# Fitting an antibody Fv to a RelE/ParE family toxin

This site poses a mixed chemical problem: greasy side chains on two helices and a neighbouring strand lie among acidic and basic ones. A binder has to cover the hydrophobic surface without leaving the nearby charges buried and unpaired. The target is a bacterial RelE/ParE family toxin from a type II toxin-antitoxin system. Structures and binding outcomes here are all computed, not measured.

Target sequence: MPLLPIEFLPDAIAEAREAHQWYAQRSESAAERFMDELDVAIEAIQRSPERMAAYLHGTQRYLLKRFPYVIVFRVTGELIQVIAVAHGRQRPGYWQRRAK

Starting Fv: VH: QVQLPESGPRLVKPSETLSLTCSVSGESIKSSRIFWTWIRQHPGKGLEWIGNIDYKGNTNYSPSLKTRLTISIDTSKNQFYLRLNSATAADTAVYYCARLLSLTLGKAIFFMLDGVWGQGTTVTVSS VL: DIVMTQSPLSLPVTPGEPASISCRSSQSSPDPEQSLFFDWYLQKPGQSPQLLIYLLRIRASGVPDRFSGSGSGTYFTLKISRVEAEDVGVYYCMQNSYYSVTFGQGTKVEIK

Computed backbone of the complex, before any changes:
């Protein structure tokens, strides 16, 4: 089965970059594990986006297993759009304006 | 704190090789997500990208400089280098080293030249 | 090769007023898997360039919210809502959607 195309909002790319940098300053191996788990999450979302948990404001979410991050996305037609790579300490829904 | 001091001769004669060193401190040059980058700025002019190198030795060169340009890396010294053969007065510039971050998300690759630059070193090419 | 064209090349400003700089790419991304994103750098007098905006609209750490980036396709804009004296310098746009990097010519912002 072909995977749905996926794109990332600039905000989500920046959040992934900042998370990676935060881990890299502390442990290069943790930084690489974060990126590996993020890649696994992206593949899972692309493979079966409809199976991912519903979330705020008409979005869906994928919770990373070993890191306190949530991937927030929506499906519009045949496109998956990643809205946020949100740290668990951030206010739920802070990304709301991005989803509109 | 990452720092990227540039060093090398400040005066180069025409036809000779311009050679510079960037010494990376505060992190390992062996980062898999960084392209170590050379940029220059001619007197009173804008910024010009020269090229970059990753820790495995893979390079990307500006097409306008490619035939005279060699960028190399020594991971044991945590340094990367610029060699520009057959220097002319047109190579007079301030030379900076910088970091180009590569971030892969799925199949997409994003490049970001981040805010970590060297202070710059002036090289003058004249007789 | 991608050419980045900035306008204006010189921008005299009065403190407290807005300012706007545009940048145009000669072509859109030829690779459908890579988005064409743009960064903005500020080079203050006597200093190295500093990252101001990346990924089109994301402010770098420590950059005041009076700076904003926007755009689509091949046309991009940096706006300063209220110029301050410390904002003088040369502003460069840069594309980062390819292995290579391309800068605009620069826009010199100075106080009238």
């Amino acid at each position: 089965m072909p995977l749905l195309p996926i794109e990332f909002l600039p905000d989500a790319i920046a959040e992934a970059r900042e998370a990676h940098q935060w881990y890299a300053q502390r442990s290069e191996s943790a930084a690489e594990r974060f990126m590996d788990e993020l890649d696994v999450a992206i593949e899972a979302i692309q493979r079966s986006p409809e199976r991912m948990a519903a979330y705020l404001h008409g979005t869906q979410r994928y919770l990373l297993k070993r890191f306190p991050y949530v991937i927030v996305f929506r499906v519009t037609g045949e496109l998956i759009q990643v809205i946020a790579v949100a740290h668990g300490r951030q206010r739920p829904g802070y990304w709301q304006r991005r989803a509109k | 704190q990452v720092q990227l001091p540039e060093s090398g001769p400040r005066l180069v004669k025409p036809s000779e090789t311009l050679s510079l060193t960037c010494s990376v401190s505060g992190e390992s040059i062996k980062s898999s997500r960084i392209f170590w980058t050379w940029i220059r700025q001619h007197p009173g002019k804008g910024l010009e990208w020269i090229g970059n190198i990753d820790y495995k030795g893979n390079t990307n060169y500006s097409p306008s400089l490619k035939t005279r340009l060699t960028i190399s890396i020594d991971t044991s010294k945590n340094q990367f280098y610029l060699r520009l053969n057959s220097a002319t007065a047109a190579d007079t510039a301030v030379y900076y080293c910088a970091r180009l971050l590569s971030l892969t998300l799925g199949k997409a690759i994003f490049f970001m030249l981040d805010g970590v630059w060297g202070q710059g070193t002036t090289v003058t090419v004249s007789s | 090769d991608i050419v980045m064209t900035q306008s204006p090349l010189s921008l005299p400003v009065t403190p407290g007023e807005p300012a706007s700089i545009s940048c145009r790419s000669s072509q859109s991304s030829p690779d459908p898997e890579q988005s064409l994103f743009f960064d903005w750098y500020l080079q203050k007098p006597g200093q190295s360039p500093q990252l101001l905006i990346y990924l089109l609209r994301i402010r770098a750490s420590g950059v005041p919210d009076r700076f904003s980036g926007s755009g689509s396709g091949t046309y991009f804009t940096l706006k300063i809502s209220r110029v301050e004296a410390e904002d003088v310098g040369v502003y460069y746009c840069m594309q980062n959607s390819y292995y290579s990097v391309t800068f605009g010519q620069g826009t010199k912002v100075e106080i009238k």

H: and L: mark heavy- and light-chain residues, numbered sequentially along each chain, and target residues have no prefix. Each mutant is built from and compared with the working design, the best one so far.

At the start, CDR-H3 lays H:L103, H:L105 and H:F110 across a hydrophobic patch that includes F8, I13, M35, L38 and I42. The light chain covers P10 and A14, while salt bridges join H:R33 to E32 and L:R57 to D11.

## H:R99K, H:L105I, L:L55G

Predicted affinity falls sharply. Originally, H:R99 only grazes Q21, H:L105 nestles among F8, I13, A16, L38 and I42, and L:L55 covers I13 and A14. Glycine removes that cover, and isoleucine's β-branch may fit the patch poorly. The model cannot place this mutant reliably, so both explanations are inferences.

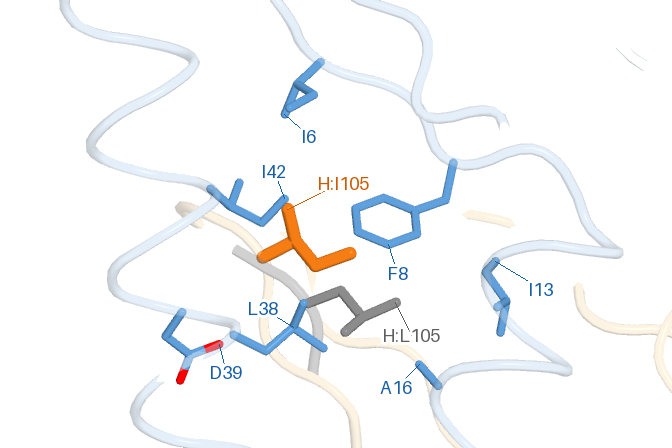
H:L105I near F8, I13, L38 and I42, with the old side chain gray, the new one orange and target residues blue. These views use one predicted model apiece and draw its polar contacts as dashes; a bond that most other predictions lack is treated as absent in the text.

## H:G106L, H:D114E, L:R57D

This mutant is far less likely to bind, by the model, and has no dependable pose. L:R57D in CDR-L2 replaces the salt-bridge partner of D11 with a like charge, an obvious suspect. Leucine may also crowd D39 and I42, which H:G106 just brushes. The effect of lengthening H:D114, near R17 and Q21, cannot be separated out.

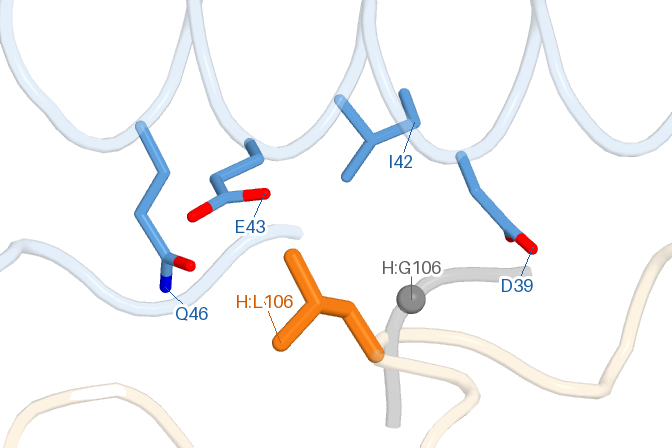
H:G106L beside D39, I42 and E43.

## H:L101Y, H:D114S, L:Y54L

These mutations are predicted to impair binding. The pose shifts, with H:Y101 lying against H20 and A24 where leucine met R17. H:S114 makes no lasting contact, and framework residue L:L54 touches R17 as well as A14. H:R33 gains salt bridges to D36 and D39, but H:E27 approaches the like-charged E28, and H:L103 and H:L105 lose A16 and I42, respectively. The new ion pairs apparently do not cover those costs.

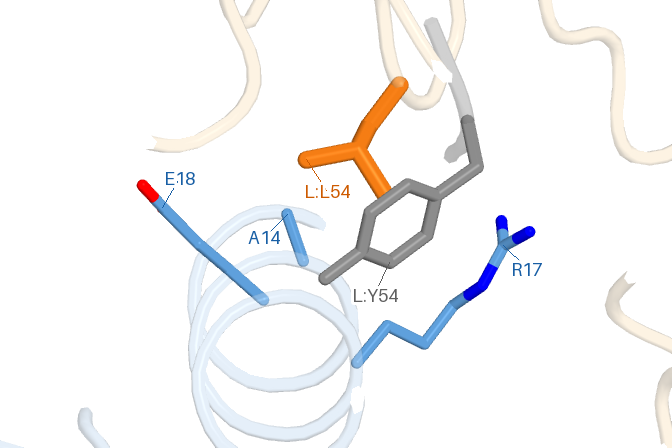
L:Y54L near A14, R17 and E18, with the old binder laid onto the new pose.

## H:R99S, L:L55W, L:I58Y

The model predicts a strongly destabilized complex and offers no trustworthy pose. L:L55 and L:I58 normally sit against the helix face running from P10 to A14, where large aromatic rings may not fit. Serine also removes the charge of H:R99, which could support CDR-H3 despite having little target contact.

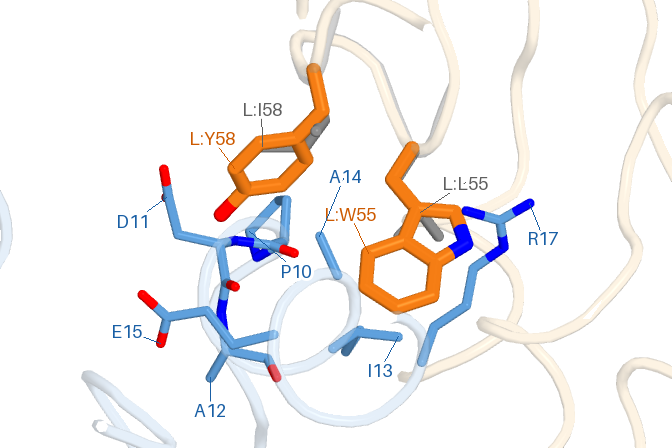
L:I58Y and L:L55W near P10, D11, I13 and A14, with the mutant laid onto the earlier design's pose.

## H:S31R, H:L105M, L:E33I

Predicted affinity rises, and this becomes the working design. Two CDR1 positions that had no stable contact now engage: H:R31 pairs with E28, and L:I33 rests on F8. H:M105 keeps F8, I13, L38 and I42 but lets go of A16.

Nearby, H:T104 gains a hydrogen bond to D39 and H:L103 reaches H20, although some packing on A16, R17 and P10 is lost. Flexible methionine may let the loop settle differently, but the credit belongs to the set.

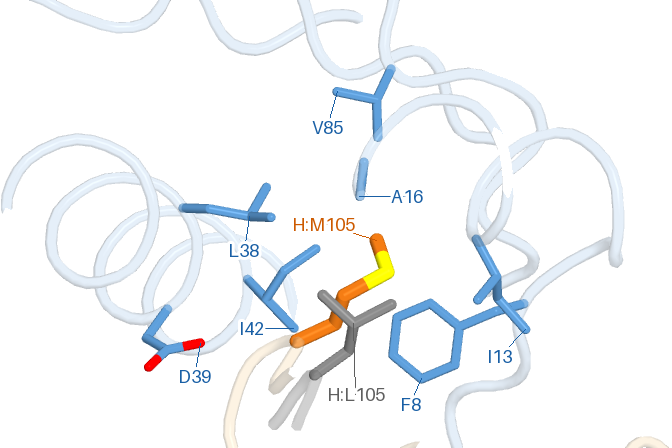
H:L105M among F8, I13, L38, D39 and I42.

## H:L103E, L:I33Y, L:L36H

Binding is predicted to be greatly impaired. H:E103 stays against R17 and hydrogen-bonds to H20, but abandons M35. L:Y33 leaves F8, and L:H36 loses leucine's light touch on F8, P10 and I13. The bond from H:T104 to D39 also disappears, as does H:M105's contact with I42. Putting polar groups along a greasy surface probably costs more than the new hydrogen bond returns.

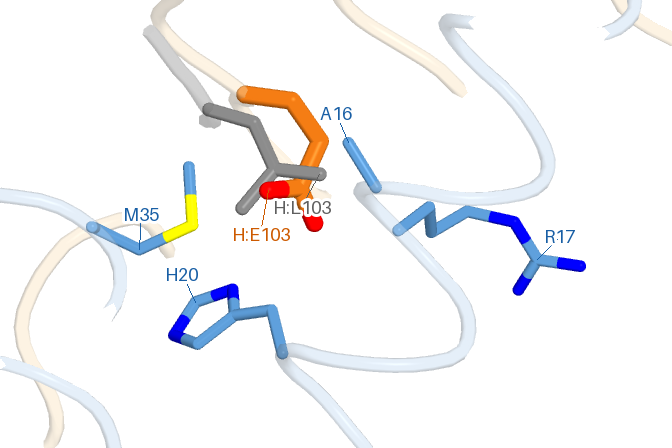
H:L103E beside A16, R17, H20 and M35.

## H:A108F, L:S29P, L:S100L

Predicted affinity is essentially unchanged, so the working design stays. H:F108 in CDR-H3 extends alanine's contact with F8 along the strand to I6. Neither light-chain position engages the target before or after. The ring evidently has room, though extra contact brings no net gain in this combination.

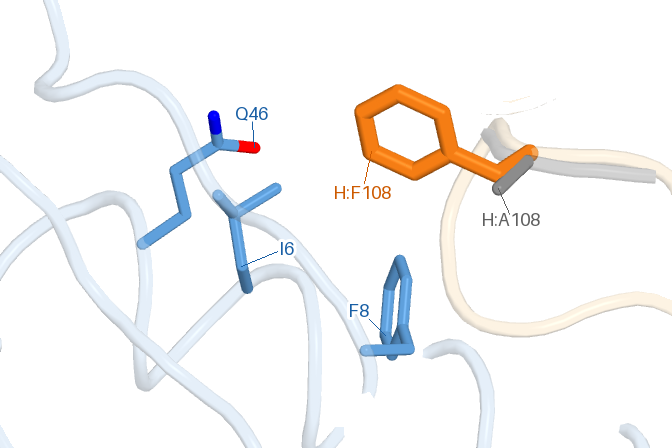
H:A108F next to I6 and F8.

## H:R31V, H:G106R, L:R57N

By the model, binding becomes much less likely, and no reliable pose emerges. Valine and asparagine cannot reproduce the salt bridges from H:R31 to E28 and L:R57 to D11. Arginine also replaces a glycine whose backbone hydrogen-bonds to D39, possibly straining the loop.

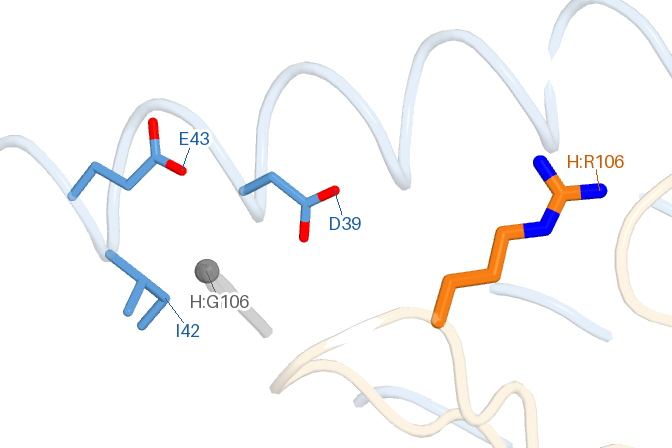
H:G106R near D39, I42 and E43, with the mutant laid onto the earlier design's pose.

## H:G106R, H:F110L, L:I58F

Predicted affinity drops steeply. H:R106 trades the backbone bond to D39 for packing on I42 and a salt bridge to E43. H:L110 holds I13 but loses F8, while L:F58 touches the same residues as isoleucine.

Elsewhere, H:M105 loses L38, H:R33 swaps E32 for D36 and D39, and H:E27 nears E28. Added salt bridges again seem a poor exchange for hydrophobic packing.

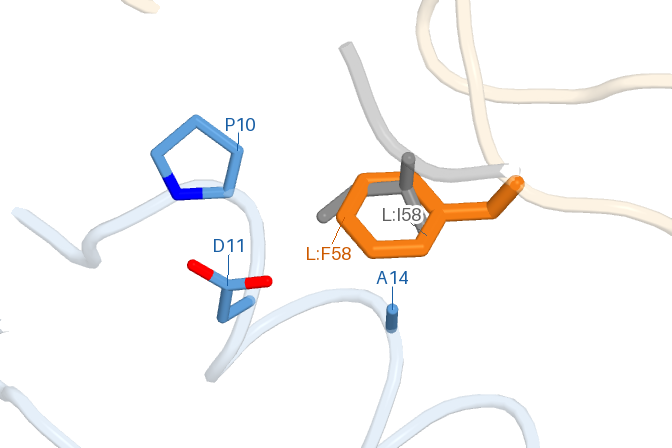
L:I58F against P10, D11 and A14.

## H:A108F, H:D114E, L:I58V

Together these are predicted to stabilize the complex, and all are carried into the working design. H:E114 forms a salt bridge with R17, which the shorter aspartate only skimmed. H:F108 again spans I6 and F8, and the smaller L:V58 keeps P10 and A14 while releasing D11. H:L101 regains R17, H:L103 regains A16 and L:F37 packs against I13, although L:I33 leaves F8.

H:A108F appeared earlier in a neutral set and H:D114E in a strongly unfavorable one. The R17 pairing is a plausible source of the gain, but no mutant isolates it.

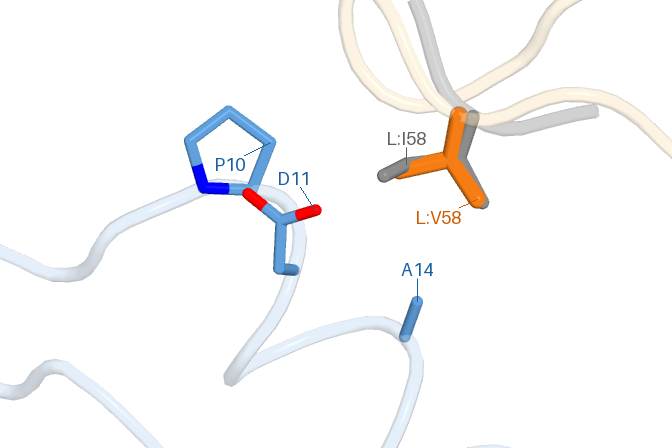
L:I58V beside P10, D11 and A14.

## H:I34Y, H:M105L, L:P32R

This combination is predicted to destabilize the complex. H:Y34 adds a hydrogen bond to Q21, H:L105 recovers A16, and L:R32, like the proline, finds no steady partner. H:R31 also bonds to the backbone of A24. However, the hydrogen bonds from H:T104 to D39 and H:S32 to E28 break, and L:F37 slips off I13, which may outweigh those additions.

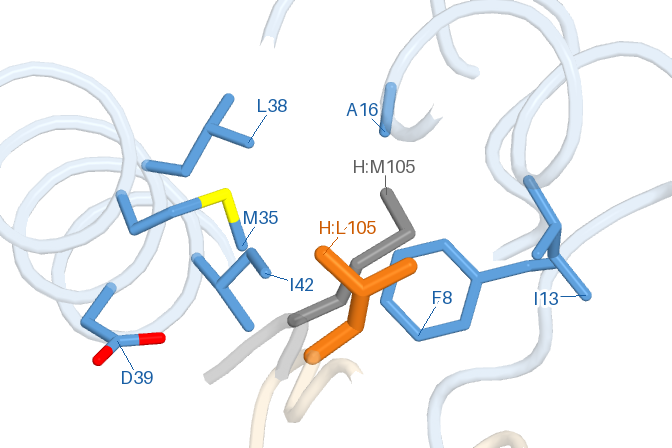
H:M105L among F8, I13, A16, L38 and D39.

## H:M105L, H:M112L, L:P32R

The model rates this mutant less likely to bind. L:R32 now pairs with E7, H:L112 keeps methionine's contact with R17, and H:L105 again adds A16. H:F108 shifts from I6 toward I13, H:F110 picks up R17, and H:L103 loses A16. H:T104 once more lets go of D39, hinting that leucine at H:105 seats the loop less well.

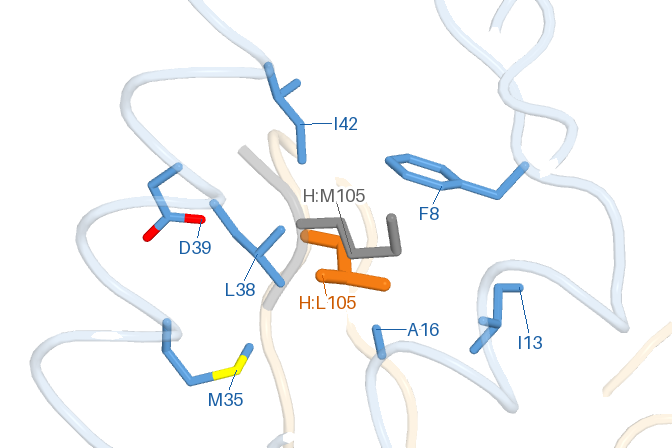
H:M105L near F8, I13, L38, D39 and I42.

## H:L103M, H:M105L, L:P30L

A large fall in affinity is predicted. H:M103 keeps A16, R17 and M35 but loses H20. H:L105 adds A16, the bond from H:T104 to D39 is absent, and L:30 stays out of contact. These modest changes do not fully explain so large a drop.

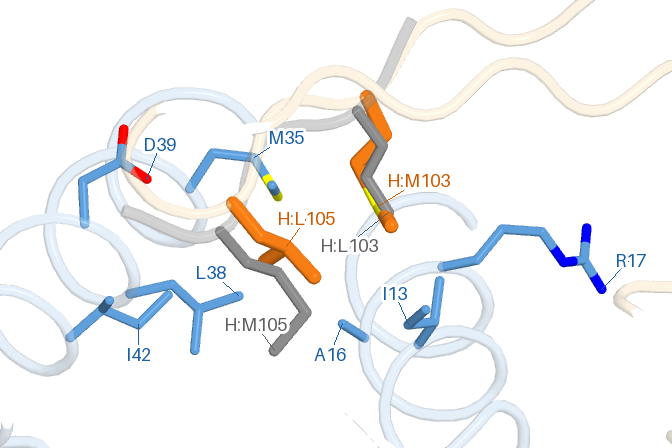
H:M105L and H:L103M near I13, A16, R17, M35 and D39.

## H:L103M, H:M105L, H:M112L

The complex is predicted to be far less stable. H:M103 and H:L112 keep their predecessors' partners, H20 included, so losing H20 cannot be the general problem with H:L103M. This time H:L105 loses I42, H:F108 loses I6, H:F110 loses F8 and H:T104 loses D39. Conservative swaps can apparently loosen much of the loop.

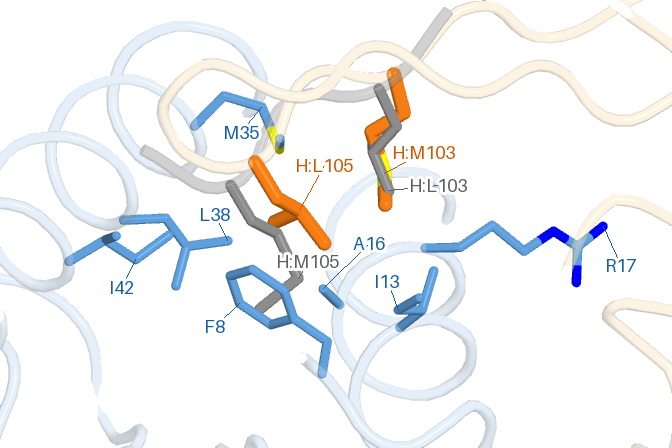
H:M105L and H:L103M near F8, R17, M35, L38 and I42.

## H:D54N, H:L103M, H:M105L

These mutations are predicted to impair binding severely. H:54 in CDR-H2 has no persistent contact as either residue. H:M103 misses H20, H:L105 trades L38 for A16, and the contacts from H:T104 to D39 and L:F37 to I13 vanish. Every mutant pairing H:L103M with H:M105L fares worse than those with H:M105L and the original H:L103, suggesting that branched leucine suits H:103 better.

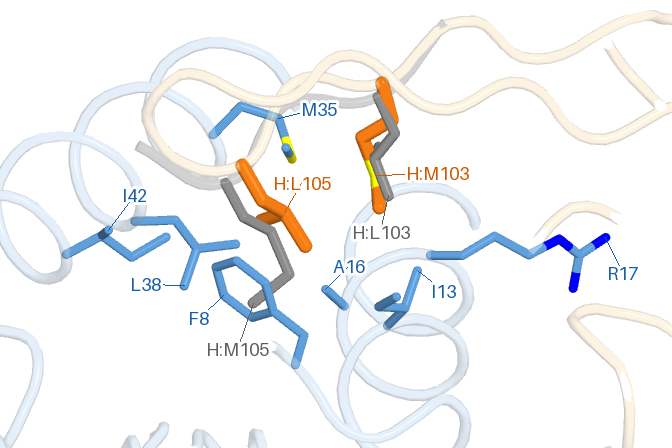
H:M105L and H:L103M near I13, A16, R17, M35 and L38.

## What this target wants from a binder

The best design carries H:S31R, H:L105M, H:A108F, H:D114E, L:E33I and L:I58V. It has a confidently modelled interface and higher predicted affinity than the starting Fv.

Final Fv: VH: QVQLPESGPRLVKPSETLSLTCSVSGESIKRSRIFWTWIRQHPGKGLEWIGNIDYKGNTNYSPSLKTRLTISIDTSKNQFYLRLNSATAADTAVYYCARLLSLTMGKFIFFMLEGVWGQGTTVTVSS VL: DIVMTQSPLSLPVTPGEPASISCRSSQSSPDPIQSLFFDWYLQKPGQSPQLLIYLLRVRASGVPDRFSGSGSGTYFTLKISRVEAEDVGVYYCMQNSYYSVTFGQGTKVEIK

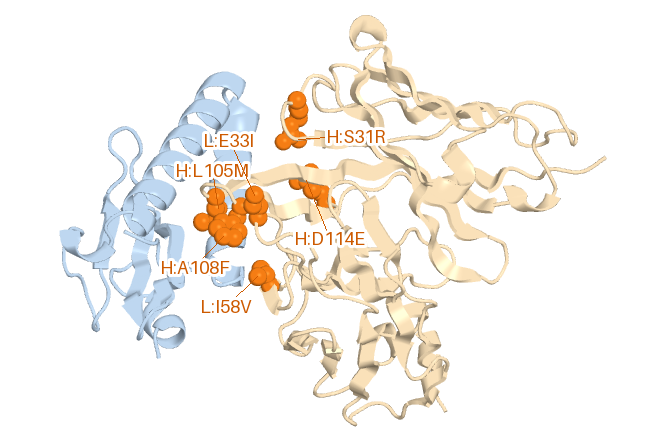
The whole final complex, with the target pale blue, the binder pale orange and side chains that differ from the start shown as orange spheres.

Because mutations came in sets, the preferences at individual positions are inferences. The predictions favor a hydrophobic CDR-H3, with leucine at H:103 against M35 and its neighbours, methionine at H:105 among F8, I13, L38 and I42, and phenylalanine at H:110 over F8 and I13. Another phenylalanine fits at H:108. They also favor keeping H:T104 and H:G106, which both hydrogen-bond to D39.

Around that core, the model prefers complementary charges: H:R33 with E32, H:K107 with E43, H:E114 with R17 and L:R57 with D11. On the helix face from P10 to A14, it favors modest aliphatic side chains at L:55 and L:58.

The predictions argue against aromatics at those two light-chain positions, charge at H:103, bulk at H:106 and removal of L:R57. Above all, they disfavor buying a peripheral salt bridge or hydrogen bond at the expense of CDR-H3's fit on the hydrophobic patch.